# Side-chain swaps in a minibinder against a SUN domain-containing protein

The target is a SUN domain-containing protein from the goby Knipowitschia caucasica, and the sequence used may represent a single domain of it. The site consists of several β-strands and their neighboring loops, and the binder is a 71-residue miniprotein. All structures, and every gain, loss or neutral effect described here, are estimated by computation rather than measured.

Target sequence: MYRSPSGVLRAQHYPLTPGQYWRMEGSSMQLFIAMATHIHISHVTIGHITAEQSPNGNISSAPKEFSVYGLKRFKGEETLLGKFEFQDNGESFQTFEVHEHMDTVFKFVRLQVENNHGSDYTCLYNFRVHGNLPTNPPPLF

Starting binder sequence: MQEFGILTIREYIDNDNKLKYTIHKDGPFDEESEKVVEEVVEYIEKEYGVKVREEEYKKGEEDEKLKLIEN

Structure prediction before any mutation:
């Protein structure tokens, strides 16, 4: 019986620890984020160890192409916020600006990793959503 | 730009081909945020007929995981 991979999704900018991530078999994966309140989403961040930090000198398990969706309700109507690419030769934390639907508020985000940099599995070390609180929060229903 | 507490929800198919959901809370959660957790869990359990588990994070136990799955 295989043990489930474990990972940590944290609000940190310090160097990540190898092996502290969510692993999914295959080149794609997804996860949902529920935020404490509705926000206007401005940026998303993906964190991964660098090739220099990797024990074998590569990060083929790093996400590559990914899509970010906003939702007002869990499993509700999805609004595409953007499609992005995590660079395997870039910074450990890469932050991507959301240019669409900035006037709309969302309480949920779905991250869809479409592929990786060449591995049979995908590792997600860190994923964060950044934004601003609305001036008039939507009613709670 | 602000940072806030988040609930991460993982949806996956396990080795027995069963749908699974796990959750992990990161950052501060108040009473309203806990209601969101309850709503999400309730939705999943009713809609998909599965139990939601909290993601278990284990430091140190990862020798096999760290050595086998790192790159």
């Amino acid at each position: 019986m295989y043990r489930s991979p474990s990972g940590v999704l944290r609000a940190q900018h310090y160097p990540l620890t190898p092996g502290q991530y969510w692993r999914m078999e295959g080149s794609s994966m997804q996860l949902f984020i529920a935020m404490a309140t509705h926000i206007h989403i401005s940026h998303v961040t993906i964190g991964h160890i660098t090739a220099e930090q990797s024990p074998n000198g590569n990060i083929s398990s790093a996400p590559k192409e990914f899509s970010v969706y906003g939702l007002k309700r869990f499993k509700g109507e999805e609004t595409l916020l953007g499609k992005f690419e995590f660079q395997d030769n870039g910074e450990s934390f890469q932050t991507f600006e959301v240019h669409e639907h900035m006037d709309t508020v969302f309480k949920f985000v779905r991250l869809q990793v479409e592929n990786n940099h060449g591995s049979d599995y995908t590792c997600l070390y860190n994923f964060r959503v950044h934004g601003n609180l609305p001036t008039n929060p939507p009613p709670l229903f | 730009m602000q940072e806030f507490g988040i609930l991460t929800i993982r949806e996956y198919i396990d080795n027995d081909n069963k749908l699974k959901y796990t959750i992990h809370k990161d950052g501060p959660f108040d009473e309203e945020s806990e209601k969101v957790v309850e709503e999400v869990v309730e939705y999943i359990e009713k809609e998909y007929g599965v139990k939601v588990r909290e993601e278990e994070y284990k430091k140190g136990e990862e020798d096999e995981k760290l050595k086998l799955i790192e790159n």

At the start, the binder's first strand pairs with the target's backbone at Phe32 and Ala34, and its first helix rests on target Phe74, Lys75, Lys107 and Phe108. Each variant is built on the best design so far, and every swap is in the binder.

## p.Arg10Gln

With p.Arg10Gln, the binder's hold on the target is predicted to loosen. Arg10, in the first strand, lies against target Trp22. Glutamine keeps that contact, adds a hydrogen bond to it and reaches target Met24, while the pose shifts. These gains do not explain the loss, although arginine's long, cationic side chain may suit the aromatic ring better.

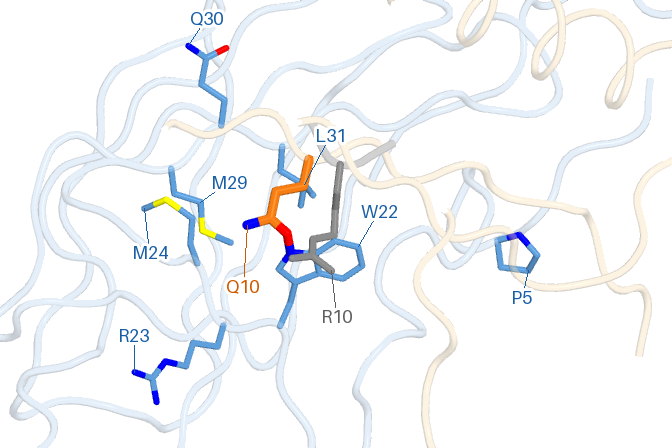
The p.Arg10Gln swap near target Trp22 and Met24, with the old side chain gray, the new one orange and target residues blue. Only one of the repeated predictions is pictured each time, with dashes for its possible hydrogen bonds; the discussion ignores those that don't recur across predictions.

## p.Arg10Leu + p.Glu64Lys + p.Ile69Leu

The predicted effect of p.Arg10Leu + p.Glu64Lys + p.Ile69Leu on binding is strongly detrimental. The variant has no reliable placement on the target. Of the replaced residues, only Arg10 has a steady contact, so removing it from target Trp22 is a plausible cause, but the swaps in the second helix may contribute.

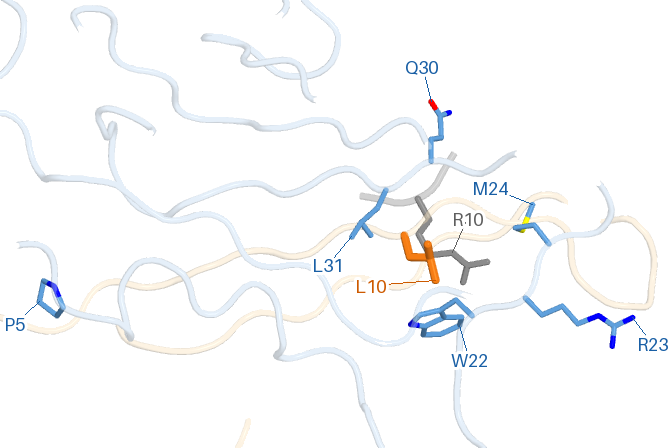
The p.Arg10Leu swap near target Trp22 and Leu31.

## p.Glu11Arg + p.Glu55Arg + p.Leu66Tyr

The set p.Glu11Arg + p.Glu55Arg + p.Leu66Tyr is predicted to fall far short of the best design so far. Its binding mode is unresolved. In the starting design, Glu11 hydrogen-bonds to target Gln30, packs against Phe32 and forms a salt bridge with Lys75, whereas binder Glu55 and Leu66 only graze the target. Arginine would put like charges together at Lys75, a likely but unisolated penalty.

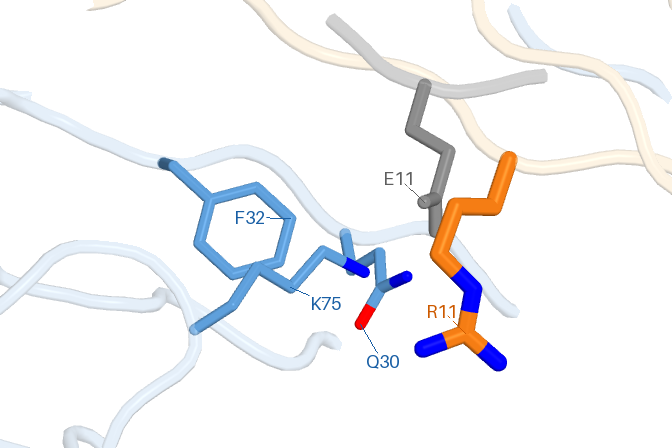
The p.Glu11Arg swap laid onto the earlier pose, with target Gln30, Phe32 and Lys75.

## p.Thr8Phe + p.Val40Tyr + p.Ile69Tyr

With p.Thr8Phe + p.Val40Tyr + p.Ile69Tyr, the modelled hold loosens sharply. No dependable pose emerges. Binder Thr8 originally sits against target Ile33 and binder Val40 against target Phe108, while Ile69 has no stable partner. Aromatic rings may crowd positions that accommodate small, branched side chains.

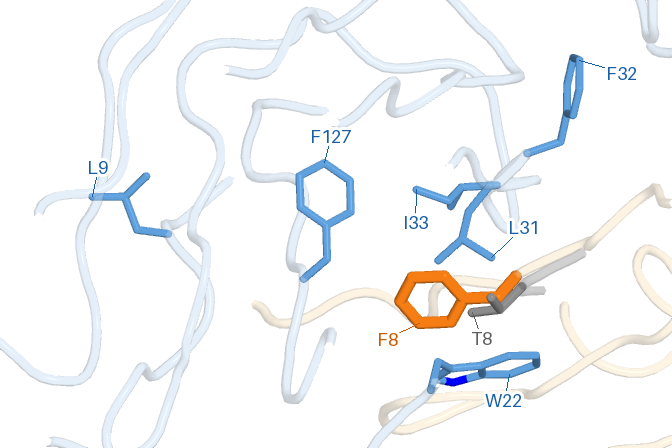
The p.Thr8Phe swap near target Leu31 and Ile33.

## p.Tyr21His + p.Tyr57Phe + p.Glu61Leu

The computed effect of p.Tyr21His + p.Tyr57Phe + p.Glu61Leu on binding is detrimental. Binder position 21 loses its faint contact with target Lys75, Phe57 remains peripheral, and Leu61 newly meets target Gly19. The pose shifts and binder Ile6 leaves target Ile33. No single swap can be assigned the loss.

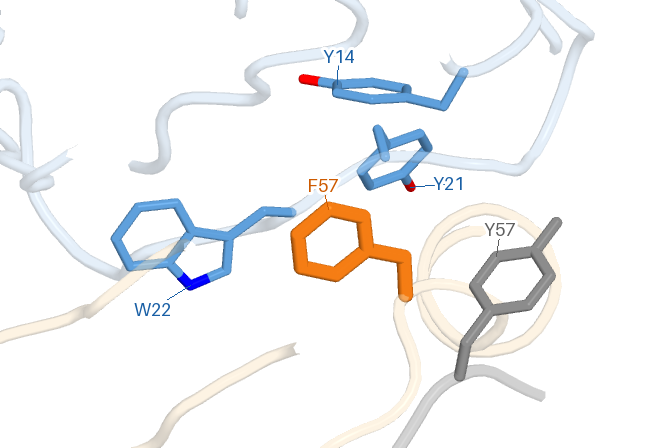
The p.Tyr57Phe swap near target Tyr14, Tyr21 and Trp22, with the old binder laid onto the new pose.

## p.Val36Leu + p.Glu64Asp + p.Glu70Tyr

The set p.Val36Leu + p.Glu64Asp + p.Glu70Tyr is predicted to underperform the best design so far. Leu36 meets target Lys107 as valine does, and position 64 still has no steady partner. Tyr70 gives up glutamate's light contacts with target Tyr21, Pro55 and Tyr121. The pose shifts, but these small differences offer no clear explanation.

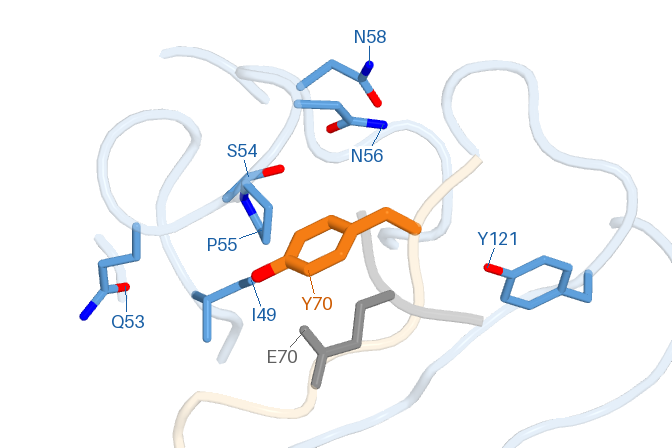
The p.Glu70Tyr swap near target Pro55 and Tyr121, with the old binder laid onto the new pose.

## p.Glu3Asp

With p.Glu3Asp, the predicted hold tightens. Glu3, in the N-terminal loop, has no lasting contact, whereas Asp3 forms a salt bridge with target Arg10 and lies against target Arg128. As the pose adjusts, binder Ile6 leaves target Ile33, but binder Phe4 gains a backbone hydrogen bond with target Val129 and packing against Gly131 and Leu133. Since the charge is unchanged, the shorter side chain probably seats the loop better. This variant becomes the best design so far.

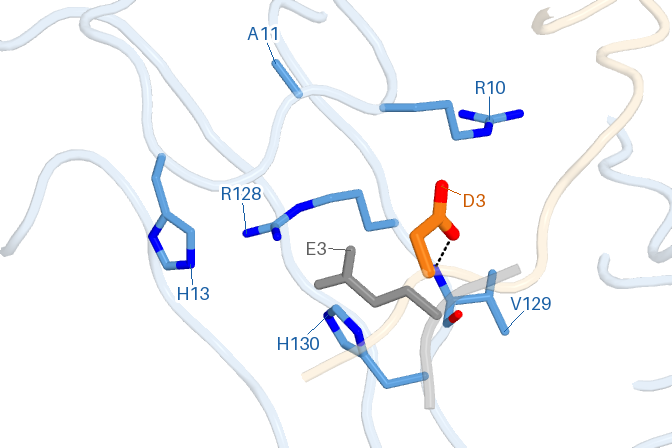
The p.Glu3Asp swap near target Arg10 and Arg128.

## p.Ile9Leu + p.Lys25Leu + p.Glu39Asp

The expected effect of p.Ile9Leu + p.Lys25Leu + p.Glu39Asp on binding is severely detrimental. The binder cannot be placed with confidence. Ile9 is the most engaged of the replaced residues, pairing with the backbone of target Phe32 and packing against Phe32 and Phe74. Leucine's different branching may fit less well and favor a strand less, although the other swaps could share responsibility.

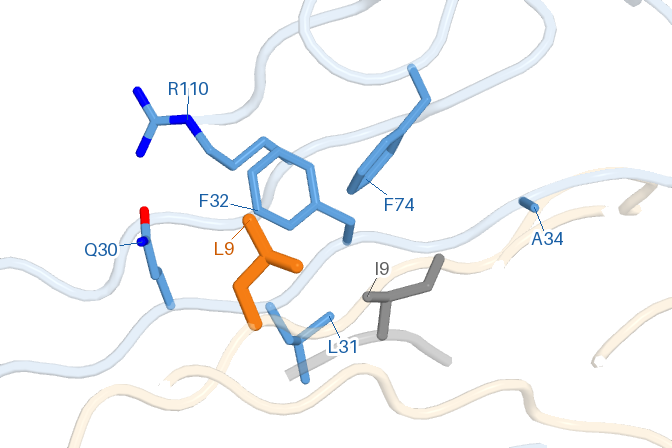
The p.Ile9Leu swap laid onto the earlier pose, with target Phe32 and Phe74.

## p.Glu11Ala

The p.Glu11Ala variant is predicted to trail the best design so far by a wide margin. It has no credible pose. Alanine can supply neither the side-chain hydrogen bond to target Gln30 nor the salt bridge with target Lys75. Together with the Arg11 variant, this single swap suggests that the acidic group is an anchor.

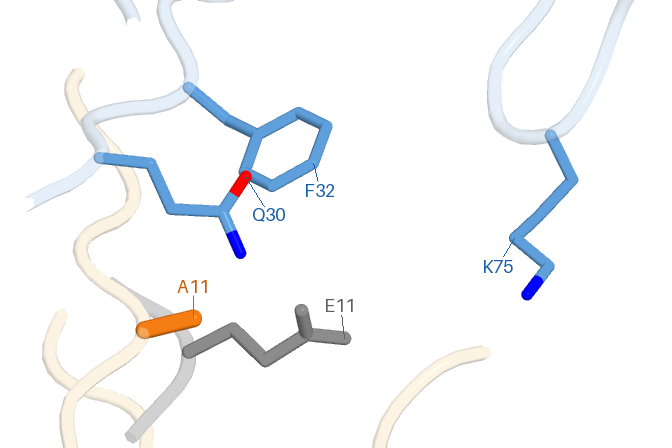
The p.Glu11Ala swap near target Gln30, Phe32 and Lys75.

## p.Gln2Leu + p.Ile44Leu + p.Glu55Asp

With p.Gln2Leu + p.Ile44Leu + p.Glu55Asp, the computed hold weakens greatly. The docking geometry becomes uncertain. Before the swaps, Gln2 bonds through its backbone to target His130, Ile44 rests on target Phe74, and Glu55 brushes target Trp22. Leucine could retain a backbone bond, so altered packing at Phe74 is one possible cause.

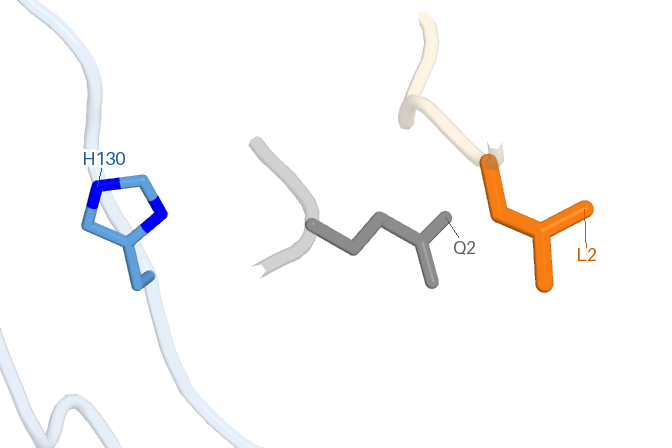
The p.Gln2Leu swap laid onto the earlier pose, with target His130.

## p.Leu66Met

The modelled effect of p.Leu66Met on binding is unfavorable. Leu66, in the second helix, lightly touches target Tyr21, while the more flexible methionine finds no steady partner. The pose shifts and binder Ile6 loses its backbone hydrogen bond with target Ala34, so the cost may be indirect.

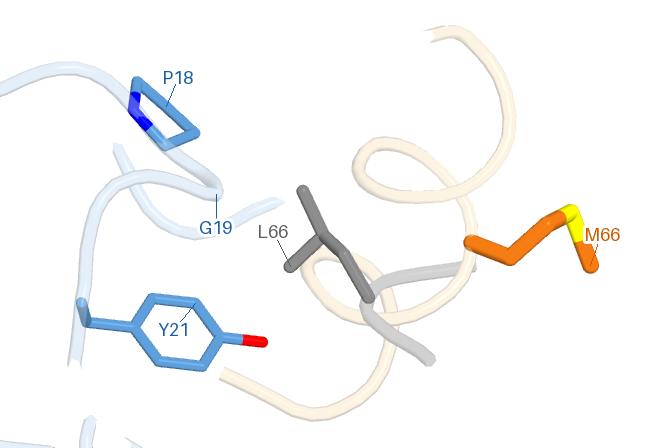
The p.Leu66Met swap near target Pro18, Gly19 and Tyr21.

## p.Phe4Ala

The p.Phe4Ala variant is predicted to perform far below the best design so far. Phe4 packs among target Met35, Ile39, His130, Gly131 and Leu133 and pairs with the backbone of Val129, whereas alanine only grazes target Ala36. Binder Met1 also leaves target His43 and His130, and binder Asp3 leaves target Arg128. The ring appears to secure the whole N-terminal loop.

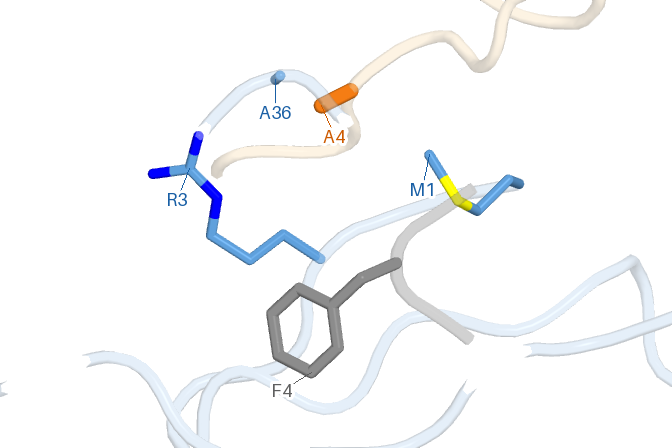
The p.Phe4Ala swap near target Met1, Arg3 and Ala36, with the old binder laid onto the new pose.

## p.Glu55Asp

With p.Glu55Asp alone, the predicted hold loosens. The shorter acid, in the third strand, loses a marginal contact with target Trp22. In the shifted pose, binder Asp26 gains a salt bridge with target Arg128 and binder Ile6 regains target Ile33, but Asp3 leaves Arg128 and the backbone bonds to target Val129 and Ala34 disappear. The loss is smaller than with p.Gln2Leu + p.Ile44Leu + p.Glu55Asp, implying that the leucines add to the cost there.

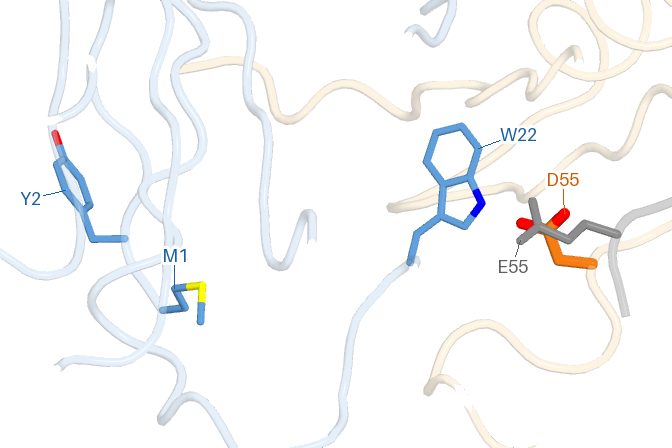
The p.Glu55Asp swap near target Met1, Tyr2 and Trp22.

## p.His24Pro

The predicted effect of p.His24Pro on binding is detrimental. His24, in the second strand, has no regular partner, while proline meets target Pro5 and Ser6. Other contacts form as the pose moves, but binder Val40 leaves target Phe74 and binder Tyr43 leaves target Lys75. Proline lacks a backbone amide hydrogen and may distort the sheet that supports the first helix.

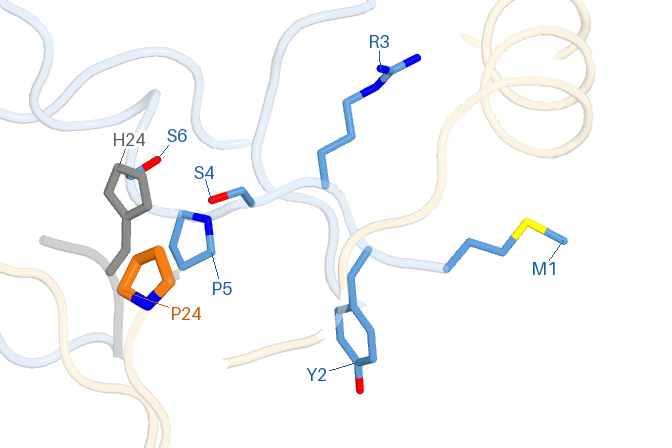
The p.His24Pro swap near target Pro5 and Ser6.

## p.Leu7Tyr

The p.Leu7Tyr variant is computed to underperform the best design so far by a large margin. Tyrosine keeps the backbone hydrogen bond with target Ala34 but loses leucine's packing there. The pose shifts, separating binder Asp3 from target Arg128 and binder Asn71 from target Asn58 and Ser60. The rigid ring may fit poorly beside the paired strands.

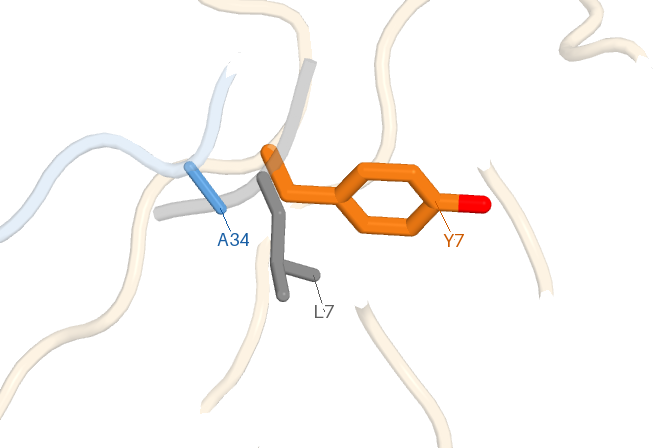
The p.Leu7Tyr swap beside target Ala34.

## p.Met1Leu + p.Tyr12Phe + p.Lys59Leu

With p.Met1Leu + p.Tyr12Phe + p.Lys59Leu, the modelled hold tightens. Leu1 retains packing against target His43 and His130 but loses a backbone bond to target Gln12, and Phe12 remains marginal. Leu59 replaces an unengaged loop lysine and packs against target Leu124, Tyr125 and Asn126. In the adjusted pose, binder Ile9 reaches target Phe108, and binder Glu11 exchanges its side-chain bond to target Gln30 for backbone pairing. The new hydrophobic contact at Leu59 is a plausible contributor, though it is not tested alone. All three swaps are carried forward.

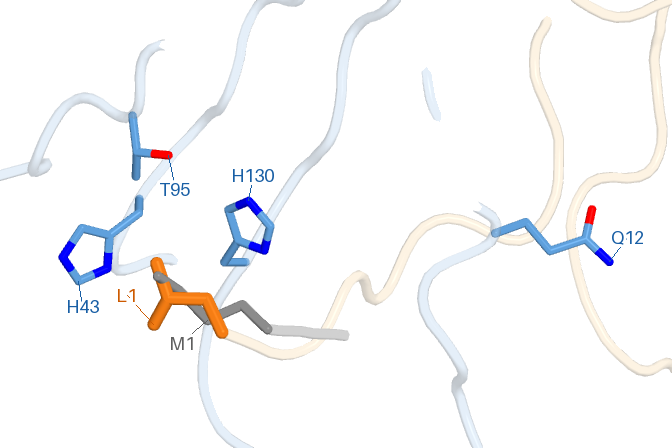
The p.Met1Leu swap near target Gln12, His43 and His130.

## p.Ile6Gln + p.Ile13Arg + p.Tyr43Trp

The computed effect of p.Ile6Gln + p.Ile13Arg + p.Tyr43Trp on binding is strongly unfavorable. Ile6 pairs with target Ala34 and packs against Met35 and Ala36, whereas Gln6 instead meets target Ile33 and Arg128 and bonds to the backbone of Phe127 and Val129. Arg13 loses target Ser28, and Trp43 keeps target Phe74 but loses Lys75. Binder Gln2, Asp3 and Phe4 also shed interactions. Glutamine may displace the N-terminal loop, but the swaps cannot be separated.

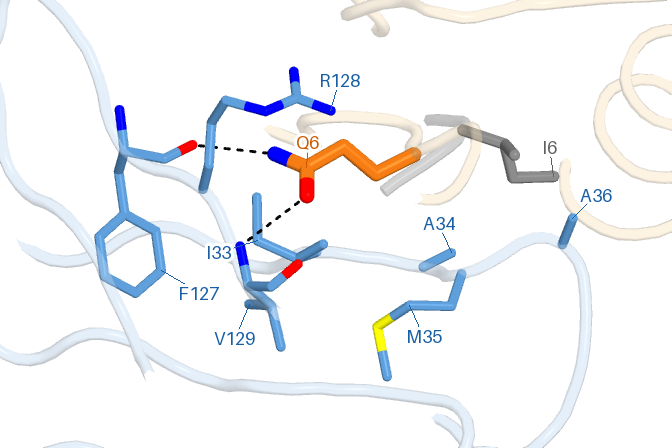
The p.Ile6Gln swap near target Ile33, Ala34, Phe127 and Val129.

## What the predictions favor at this site

The best design overall carries p.Met1Leu + p.Glu3Asp + p.Tyr12Phe + p.Lys59Leu. It is predicted to bind far better than the starting design, and its interface is modelled with confidence.

Final binder sequence: LQDFGILTIREFIDNDNKLKYTIHKDGPFDEESEKVVEEVVEYIEKEYGVKVREEEYKLGEEDEKLKLIEN

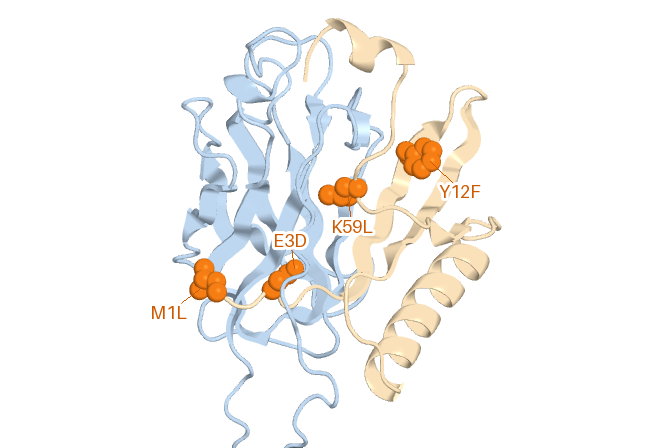
The final complex, with the target pale blue, the binder pale orange and side chains that differ from the start as orange spheres.

The predictions favor a binder strand paired with target Gln30, Phe32 and Ala34. Single swaps support leucine at binder position 7, the long, basic arginine at 10 against target Trp22, and an acid at 11 facing target Lys75. In the N-terminal loop, they support a short acid at 3 near target Arg128 and a large hydrophobic ring at 4 against target Ile39 and Leu133.

Evidence from combined swaps is less certain. It favors branched hydrophobic residues at binder positions 6, 9, 40 and 44, the last three packing against target Phe74, with Tyr43 beside target Lys75 and Leu59 against target Tyr125.

The predictions disfavor truncating binder Phe4 or Glu11, placing tyrosine at 7 and introducing proline at 24. Even conservative swaps at the peripheral positions 55 and 66 carry a predicted cost, and new contacts do not reliably help when strand pairing or helix packing is lost.